Researcher: One tyrosine on a target helix touches both of the antibody's variable domains in the starting model. The target is a transposase IS3/IS911 family protein.

Its sequence is: MKRPESAYMTTETKQKYTAEYKDNAVKRANESSNVAETARELGIKPNTLYNWVYQFSQRTNPDKPERTDEHLYDELKQLRKEVARLKEERDILKKAAAYFARETR

The starting antibody Fv is: VH: EVQLVQSGAEVKKPGSSVKVSCKASGGNFRRLTISWVRQAPGQGLEWMGVIVIKDDYTNYAQKFQGRVTITADESTSTAYMELSSLRSEDTAVYYCARGGLYTNYFDYWGQGTLVTVSS VL: NFMLTQPHSVSESPGKTVTISCTRSSGSIGSMSVQWYQQRPGSAPTTVIYENSRRPSGVPDRFSGSIDSSSNSASLTISGLKTEDEADYYCQSSEGPFLPVVFGGGTKLTVL

The two are predicted to dock like this:
């Protein structure tokens, strides 16, 4: 019968990266419009870079002060997206209103 | 507000393909991930793969690699899953499930699409 | 890859407490968040616990989740059981974001 432990013995030897390299890669990914493409430019698998970005964002240090309700963070994220959309719509309407206001002068 | 609406049930013959749609409303489609999860009658949930929409990046479960294709159309806010070379054991309810960037959980699920594969 | 093992079924009386286990076969249970989904017959799953112990809005606080590194497992605890809690429950985790998602085999909860 095949045992999972033999698979684990082989996966640990494939890739090693310094903490500094990971930090730089995450910084570059956060500045990027396409994380998968950033990974390919760096010569690493996209899944590897996605995992580093996740780990960086999830820092489980007990001294971190932001033990906050993740539900509330999800709602805040959604509300921020909606505000951005509404701001864009508002800006369009402001331009239209300014045009018509000039016509009534 | 948030809603995932899937295409209707399908009956297919062995050897054919099926393409199921999942229209997402509410929020910013580009910032979503869409996973596909199936459930055969009386069985558990089985993850098939995911698309990270903003990056057009897909990752498939090994079992489905080579048979499944997940795509998205940003103009219609719709994700698609196509499964080819259908067999009777592919008879299942197919769900789409929504996640965020850099999370591993699903916050909303579609209603499910029954795909029946029979001779 | 790893597996998540759940008991096939559990049962308990209304008003009592039940705990559903979810044991990870390899790698640490703490390496990625564990989620719990409830599925009533004929319905899509819904999320009752995410990120190990958090509840979505609308999920009553009698649902709680935890992880235990010594047994390499997660637990869903439902106190004050109601007949409406009768459903299938699935734990879920992954190897990373956008990496293979793994579901437990599911647990049928019967409320007698």
């Amino acid at each position: 019968m095949k045992r999972p432990e033999s698979a684990y013995m082989t996966t640990e030897t494939k890739q090693k990266y310094t903490a500094e390299y990971k930090d730089n890669a995450v910084k570059r990914a956060n500045e990027s419009s396409n994380v998968a493409e950033t990974a390919r430019e760096l010569g690493i698998k996209p899944n590897t870079l996605y995992n580093w970005v996740y780990q960086f964002s999830q820092r489980t240090n007990p001294d971190k002060p932001e033990r906050t309700d993740e539900h509330l963070y999800d709602e805040l994220k959604q509300l921020r997206k909606e505000v951005a959309r509404l701001k864009e719509e508002r800006d369009i309407l402001k331009k239209a209103a300014a045009y018509f206001a000039r016509e009534t002068r | 507000e948030v809603q995932l609406v899937q295409s209707g049930a399908e009956v297919k013959k062995p050897g054919s393909s099926v393409k199921v749609s999942c229209k997402a409303s509410g929020g910013n489609f580009r910032r979503l991930t869409i996973s596909w999860v199936r459930q055969a009658p009386g069985q558990g949930l089985e993850w098939m793969g995911v698309i990270v929409i903003k990056d057009d990046y897909t990752n498939y479960a090994q079992k489905f690699q080579g048979r499944v294709t997940i795509t998205a159309d940003e103009s219609t806010s719709t994700a698609y899953m196509e499964l080819s070379s259908l067999r009777s054991e592919d008879t299942a309810v197919y769900y789409c499930a929504r996640g965020g960037l850099y999370t591993n959980y699903f916050d909303y699920w579609g209603q499910g699409t029954l795909v029946t594969v029979s001779s | 890859n790893f597996m998540l093992t759940q008991p096939h079924s559990v049962s308990e009386s209304p008003g009592k407490t039940v705990t559903i286990s979810c044991t990870r076969s390899s790698g640490s249970i703490g390496s990625m968040s564990v989620q719990w989904y409830q599925q009533r017959p004929g319905s899509a799953p819904t999320t009752v616990i995410y990120e190990n112990s958090r509840r979505p809005s609308g999920v009553p606080d009698r649902f709680s989740g935890s992880i235990d590194s010594s047994s390499n497992s997660a637990s869903l605890t439902i106190s004050g059981l109601k007949t409406e809690d009768e459903a299938d429950y699935y734990c879920q985790s992954s190897e990373g974001p956008f990496l293979p998602v793994v579901f437990g085999g599911g647990t049928k909860l019967t409320v007698l």

Modeller: The structures are predictions, and each binding outcome is computed from them rather than measured. Numbering runs sequentially along each chain, which makes that residue target Tyr50.

Researcher: The first step swaps heavy-chain Asn28 to Ser and light-chain Phe98 to Val. Asn28, in CDR-H1, has no steady target contact, while Phe98, in CDR-L3, rests against target Tyr50. What happens?

Modeller: Predicted affinity rises, and both swaps carry forward. Val98 touches target Asn47 as well as Tyr50. The pose shifts, bringing heavy-chain Val52 against Tyr50, while heavy-chain Tyr57 stops packing against Asn47. The smaller side chain may let the loops settle differently, but this step cannot separate the two swaps.

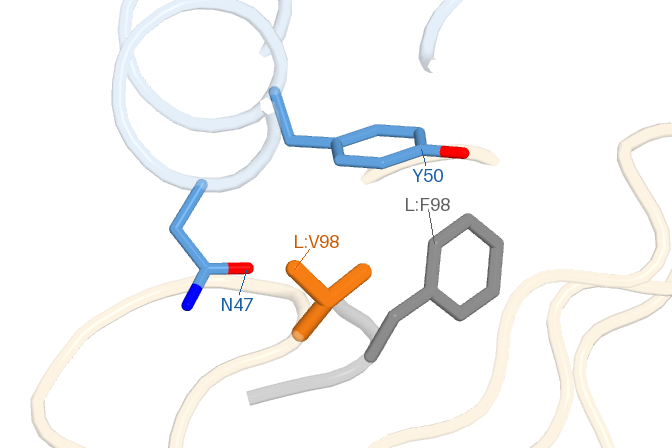
Light-chain Phe98 to Val beside target Asn47 and Tyr50, with the old side chain gray, the new one orange and target residues blue. These views use one predicted model apiece and draw its polar contacts as dashes; the description keeps to bonds found in a majority of the models.

Researcher: Next door, light-chain Leu99 lies against target Asn47. What about Leu99 to Glu?

Modeller: Predicted affinity increases, making this the best design so far. In an adjusted pose, Glu99 keeps that contact and adds a hydrogen bond to Asn47. A carboxylate can accept a bond from the asparagine amide, which probably suits this polar spot better than leucine's hydrocarbon.

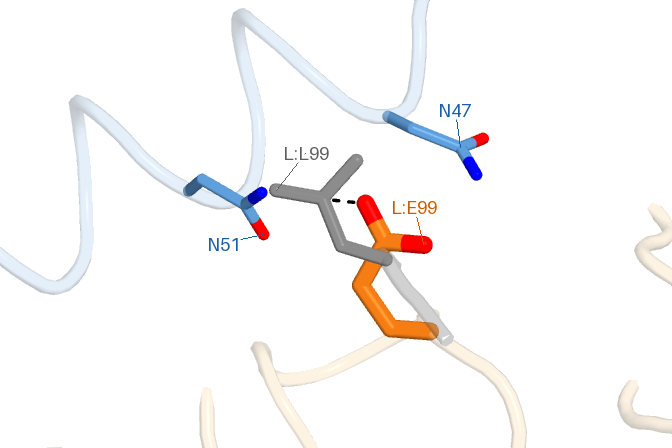
Light-chain Leu99 to Glu, with target Asn47 and Asn51.

Researcher: Heavy-chain Ser28 has no steady partner on the target. What does returning Ser28 to Asn do?

Modeller: Predicted affinity is about the same, so Ser28 stays. Asn28 finds no partner either, though the pose moves, and heavy-chain Tyr102 meets target Glu66 while light-chain Ser57 meets target Asp74. This suggests that light-chain Val98 accounts for the first step's gain.

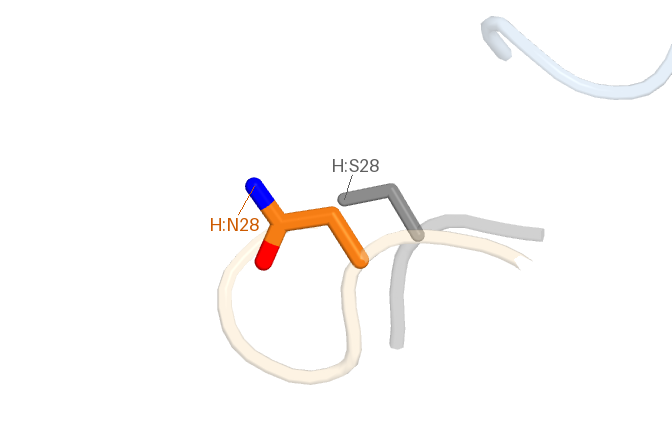
Heavy-chain Ser28 to Asn, with no target residue near enough to draw.

Researcher: And light-chain Glu99 to Arg, replacing the side chain that touches and hydrogen-bonds to target Asn47?

Modeller: Predicted affinity falls sharply, and Glu99 stays. Arginine still touches Asn47 but lacks the hydrogen bond, although the shifted pose lets heavy-chain Lys54 bond to the backbone of target Ser33. Since leucine also lacks the Asn47 bond, that bond probably contributes to glutamate's advantage.

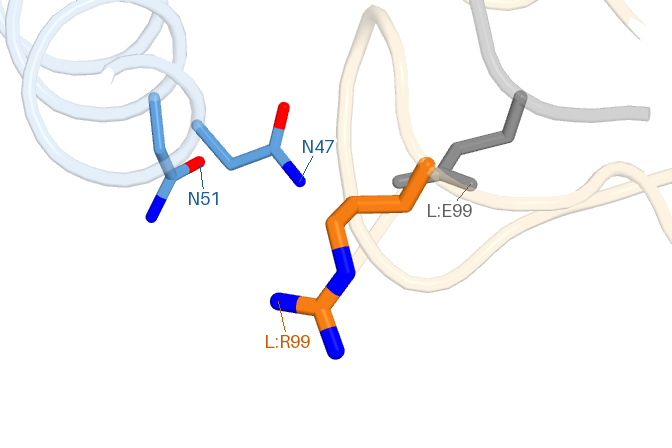
Light-chain Glu99 to Arg, with target Asn47 and Asn51.

Researcher: Now heavy-chain Tyr57 to Trp comes with heavy-chain Tyr102 to Ile. Tyr57, in CDR-H2, contacts target Ala36, Pro46 and Tyr50 and hydrogen-bonds to Asn47. Tyr102, in CDR-H3, covers target Val35, Tyr50 and Val53.

Modeller: The pair scores far below the best design so far and is dropped. The variant cannot be placed reliably, so its contacts are unknown. Tryptophan is bulkier and lacks the hydroxyl, while isoleucine lacks the broad ring; either or both could be responsible.

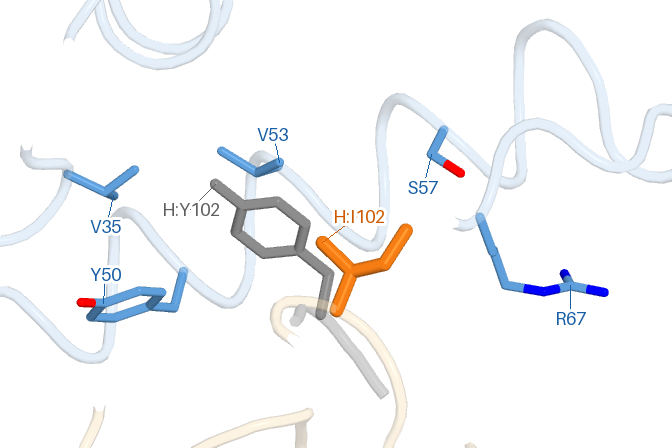
Heavy-chain Tyr102 to Ile, overlaid on the earlier pose, with target Val35, Tyr50, Val53, Ser57 and Arg67.

Researcher: What about heavy-chain Leu101 to His with light-chain Val98 to Ala? Leu101, in CDR-H3, makes no consistent target contact, and Val98 touches target Asn47 and Tyr50.

Modeller: The predicted effect is strongly negative, so neither is kept. His101 makes no consistent contact, and Ala98 retains only Tyr50. As the pose shifts, heavy-chain Asp55 touches target Ala36 and bonds to its backbone. Alanine may fill too little space, but histidine could also disturb its own loop.

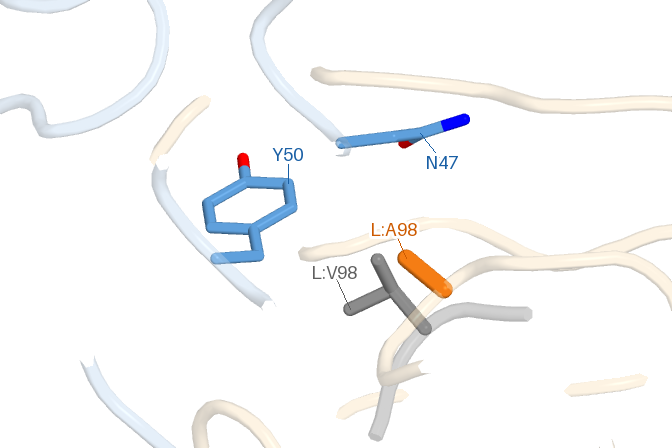
Light-chain Val98 to Ala, with target Asn47 and Tyr50.

Researcher: From those same contacts with target Asn47 and Tyr50, how does light-chain Val98 to Tyr fare alone?

Modeller: It scores above the best design so far and takes its place. Tyr98 lies against Tyr50 only. The interface rearranges: heavy-chain Tyr57 packs against Asn47 again, heavy-chain Val52 and light-chain Pro97 ease away from Tyr50, and heavy-chain Tyr102 leaves target Val35. Aromatic packing may contribute, but phenylalanine offers that too, and the contacts don't explain why tyrosine differs.

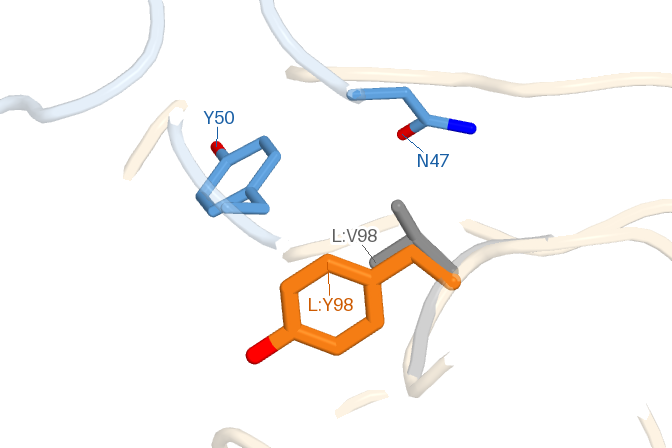
Light-chain Val98 to Tyr, overlaid in the new pose, with target Asn47 and Tyr50.

Researcher: Its CDR-L3 neighbor, light-chain Pro97, sits against target Tyr54. What follows from Pro97 to Leu?

Modeller: Predicted affinity decreases, so proline remains. Leucine reaches target Tyr50 and Tyr54, and its backbone bonds to target Asn51. However, the pose changes and light-chain Glu99 loses a hydrogen bond it has by now formed with Asn51. That loss, or a looser loop without proline's ring, may outweigh the added contacts.

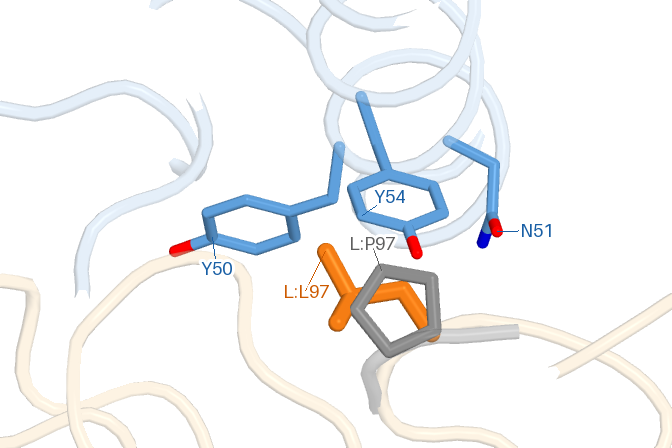
Light-chain Pro97 to Leu, overlaid in the new pose, with target Tyr50, Asn51 and Tyr54.

Researcher: And light-chain Arg54 to Asn, at a CDR-L2 position with no lasting target contact?

Modeller: Predicted affinity is essentially unchanged, and Arg54 stays. Despite a shift in pose, asparagine also makes no lasting contact, so the position probably lies outside the working interface.

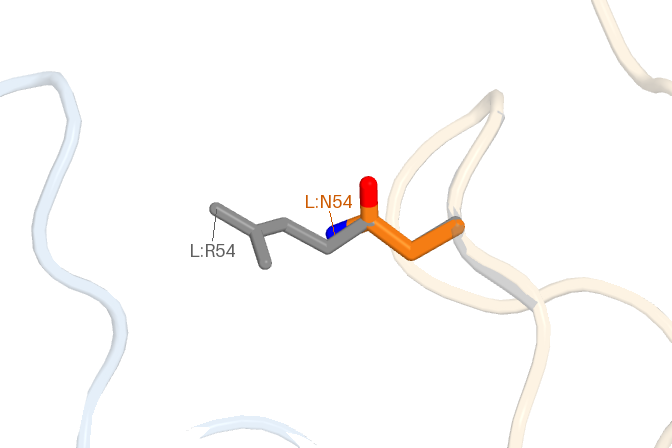
Light-chain Arg54 to Asn, overlaid in the new pose, with no target residue near enough to draw.

Researcher: Returning to the proline against target Tyr54, what does light-chain Pro97 to Ala do?

Modeller: It is expected to hurt a great deal and is not kept. Alanine still touches Tyr54, its backbone bonds to target Asn51, and the altered pose lets heavy-chain Asp55 bond to the backbone of target Ala36. The contacts alone don't explain the drop. With both alanine and leucine scoring lower, proline's restraint on the backbone is a plausible reason.

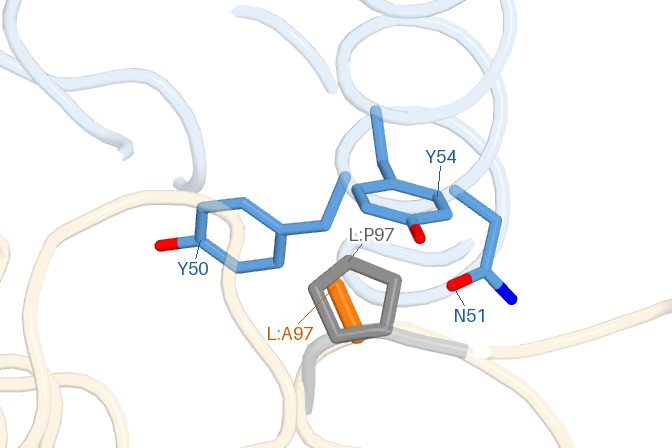
Light-chain Pro97 to Ala, overlaid in the new pose, with target Tyr50, Asn51 and Tyr54.

Researcher: Heavy-chain Asp55, in CDR-H2, nestles against target Asn34 and Val35, hydrogen-bonding to the Val35 backbone and to Tyr50. What about Asp55 to Met?

Modeller: Predicted affinity falls steeply, so Asp55 stays. No dependable binding arrangement emerges. Methionine is longer and largely nonpolar, and probably cannot replace a carboxylate that links the target's backbone to its tyrosine.

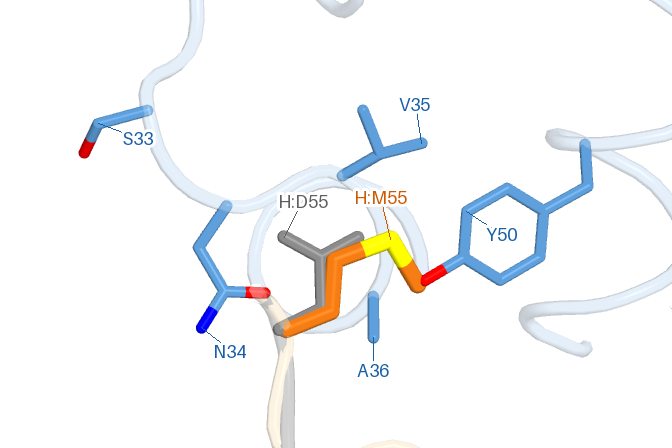
Heavy-chain Asp55 to Met, overlaid on the earlier pose, with target Ser33, Asn34, Val35, Ala36 and Tyr50.

Researcher: In the same loop, heavy-chain Val52 now only grazes target Tyr50. How does Val52 to Asp compare?

Modeller: It scores far below the best design so far and is set aside. Its placement on the target is uncertain. A charge here may be costly to bury near the aromatic ring, or may unsettle the loop carrying heavy-chain Asp55 and Tyr57.

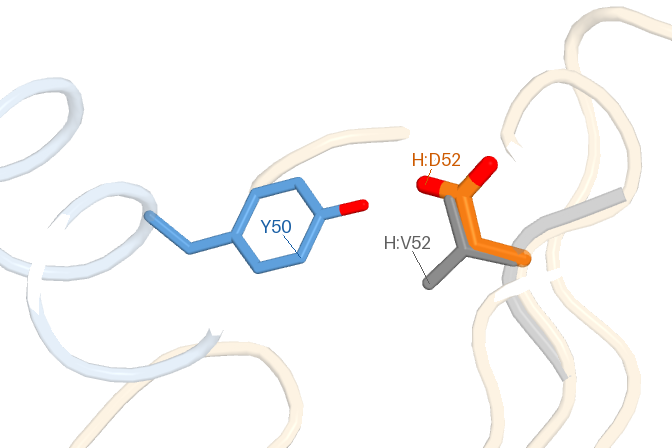
Heavy-chain Val52 to Asp, overlaid on the earlier pose, with target Tyr50.

Researcher: What about heavy-chain Asp55 to Gln, putting a polar amide where aspartate bonds to target Val35 and Tyr50?

Modeller: There is a large decrease in predicted affinity, and Asp55 is retained. The prediction gives no trustworthy pose. Glutamine can form hydrogen bonds, but like methionine it is longer and uncharged, suggesting that this spot needs aspartate's short reach, its charge, or both.

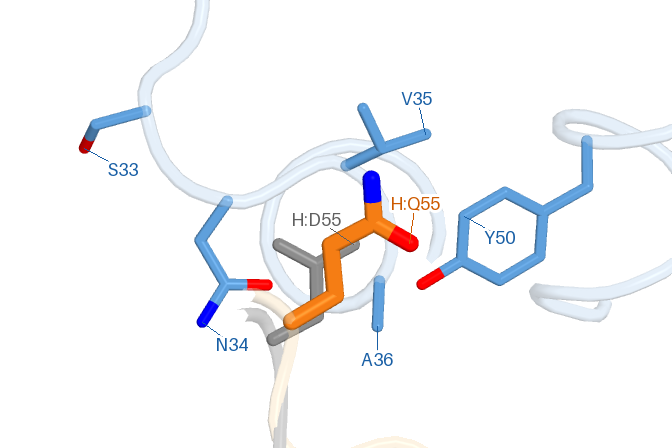
Heavy-chain Asp55 to Gln, overlaid on the earlier pose, with target Ser33, Asn34, Val35, Ala36 and Tyr50.

Researcher: Light-chain Ser57, in CDR-L2, has no regular target contact. What does Ser57 to His change?

Modeller: The predicted effect is about neutral, so serine stays. In a shifted pose, histidine touches target Glu75, while light-chain Arg54 approaches the similarly charged target Arg67. The contact and the repulsion may cancel, or both may be too peripheral to matter.

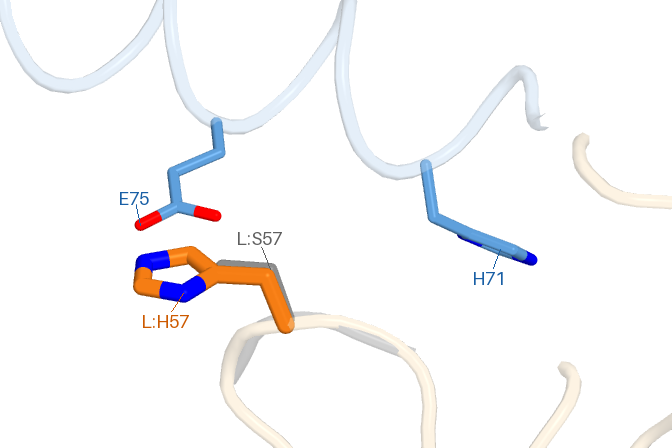
Light-chain Ser57 to His, overlaid in the new pose, with target His71 and Glu75.

Researcher: This step pairs heavy-chain Tyr57 to Phe with heavy-chain Asn59 to Leu, both in CDR-H2. Tyr57 contacts target Ala36, Pro46, Asn47 and Tyr50 and hydrogen-bonds to Asn47, which Asn59 just brushes.

Modeller: Together they are expected to hurt badly, and neither carries forward. The complex is too uncertain to read contacts from. Both swaps remove polar groups near Asn47, possibly leaving its amide short of partners, but their effects can't be separated.

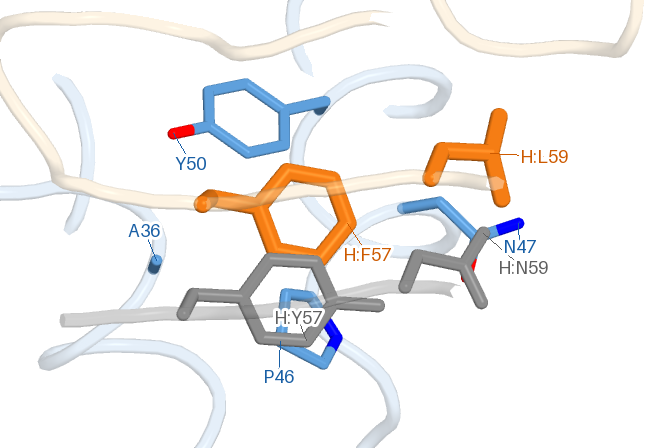
Heavy-chain Tyr57 to Phe and Asn59 to Leu, with target Ala36, Pro46, Asn47 and Tyr50.

Researcher: And light-chain Pro97 to Tyr, where proline meets target Tyr54?

Modeller: Predicted affinity falls a long way, leaving proline in place. No clear docking arrangement is found. As with leucine and alanine, the loop may miss proline's constraint, and the large ring could add crowding.

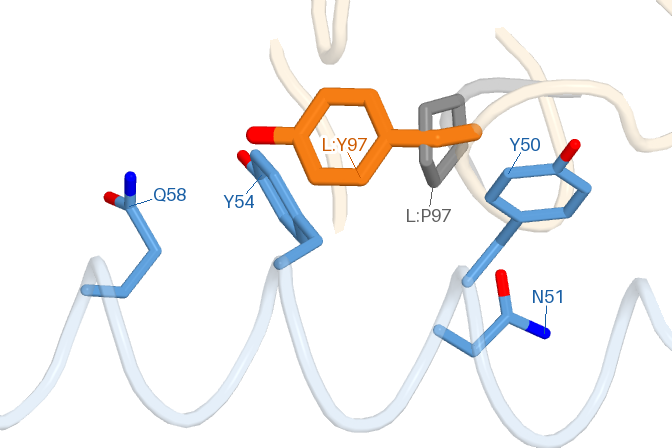
Light-chain Pro97 to Tyr, overlaid on the earlier pose, with target Tyr50, Asn51, Tyr54 and Gln58.

Researcher: Light-chain Met32, in CDR-L1, also leans on target Tyr54. How does Met32 to Gln fare?

Modeller: The predicted effect is negative and large, so Met32 stays. The pose moves, and glutamine scarcely reaches Tyr54. The side chains are similar in length, but methionine's sulfur and hydrocarbon probably suit an aromatic ring better than an amide does.

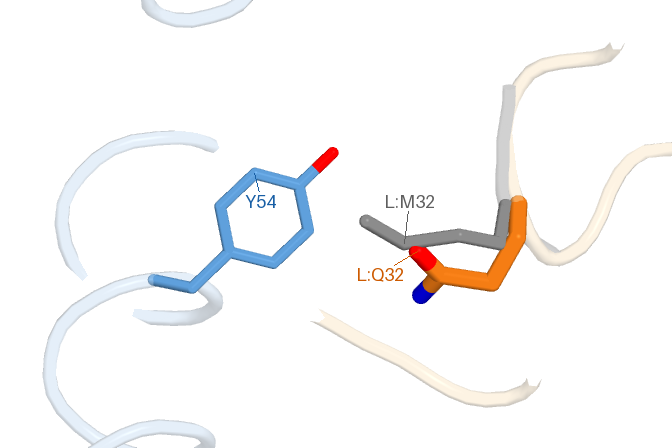
Light-chain Met32 to Gln, overlaid in the new pose, with target Tyr54.

Researcher: Heavy-chain Lys54, in CDR-H2, makes only glancing contact with target Ser33 and Val35. What about Lys54 to Ser?

Modeller: It scores far below the best design so far, and lysine is kept. The variant has no reliable placement. Such light contacts don't explain so large an effect; lysine may support the loop's shape or local charge balance.

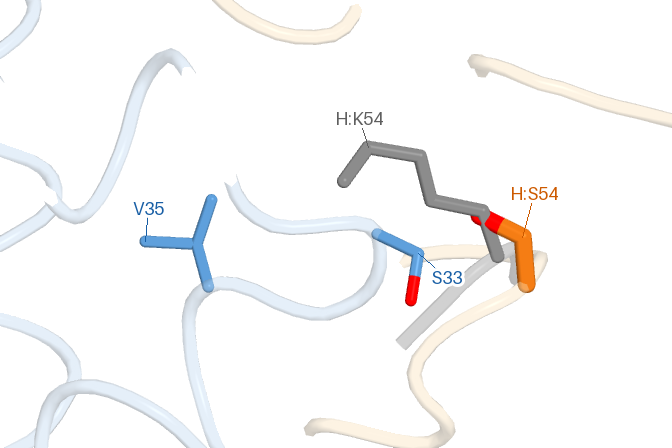
Heavy-chain Lys54 to Ser, overlaid on the earlier pose, with target Ser33 and Val35.

Researcher: Which design is best overall?

Modeller: The one combining heavy-chain Asn28 to Ser with light-chain Phe98 to Tyr and Leu99 to Glu. Its predicted affinity is far above that of the start, though its modelled interface is only moderately confident.

Its sequence is: VH: EVQLVQSGAEVKKPGSSVKVSCKASGGSFRRLTISWVRQAPGQGLEWMGVIVIKDDYTNYAQKFQGRVTITADESTSTAYMELSSLRSEDTAVYYCARGGLYTNYFDYWGQGTLVTVSS VL: NFMLTQPHSVSESPGKTVTISCTRSSGSIGSMSVQWYQQRPGSAPTTVIYENSRRPSGVPDRFSGSIDSSSNSASLTISGLKTEDEADYYCQSSEGPYEPVVFGGGTKLTVL

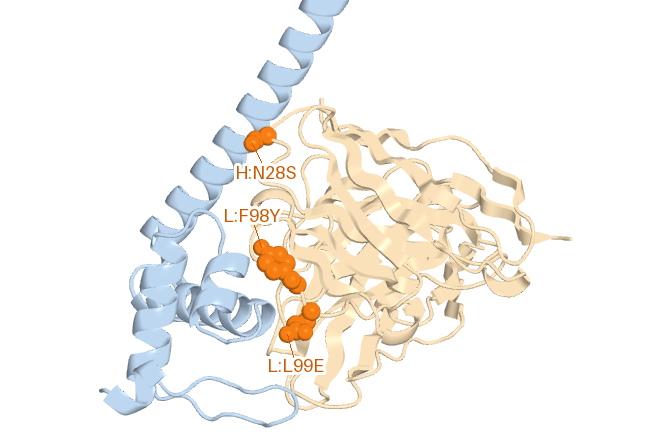
The final complex, with the target pale blue, the binder pale orange and side chains that differ from the start as orange spheres.

Researcher: What does this target want from a binder?

Modeller: The predictions favor aromatic and nonpolar packing over target Tyr50, Val53 and Tyr54, flanked by hydrogen bonds. Heavy-chain Tyr102 spans those residues, light-chain Tyr98 meets Tyr50, and Tyr54 takes a nonpolar light-chain Met32 and a rigid light-chain Pro97. On one flank, the short, acidic heavy-chain Asp55 bonds to the target's Val35 backbone and Tyr50. On the other, acidic light-chain Glu99 bonds to target Asn47 and Asn51, while heavy-chain Tyr57 supplies a ring and another bond to Asn47. Both heavy-chain tyrosines look worth keeping, although they are changed only in paired swaps.

The predictions disfavor longer neutral side chains at heavy-chain 55, aspartate at heavy-chain 52 and serine at heavy-chain 54, so even lightly touching CDR-H2 residues deserve care. In the light chain, they disfavor replacing Pro97, glutamine at 32, and leucine or arginine at 99. The swaps at heavy-chain 28 and light-chain 54 and 57 make little predicted difference.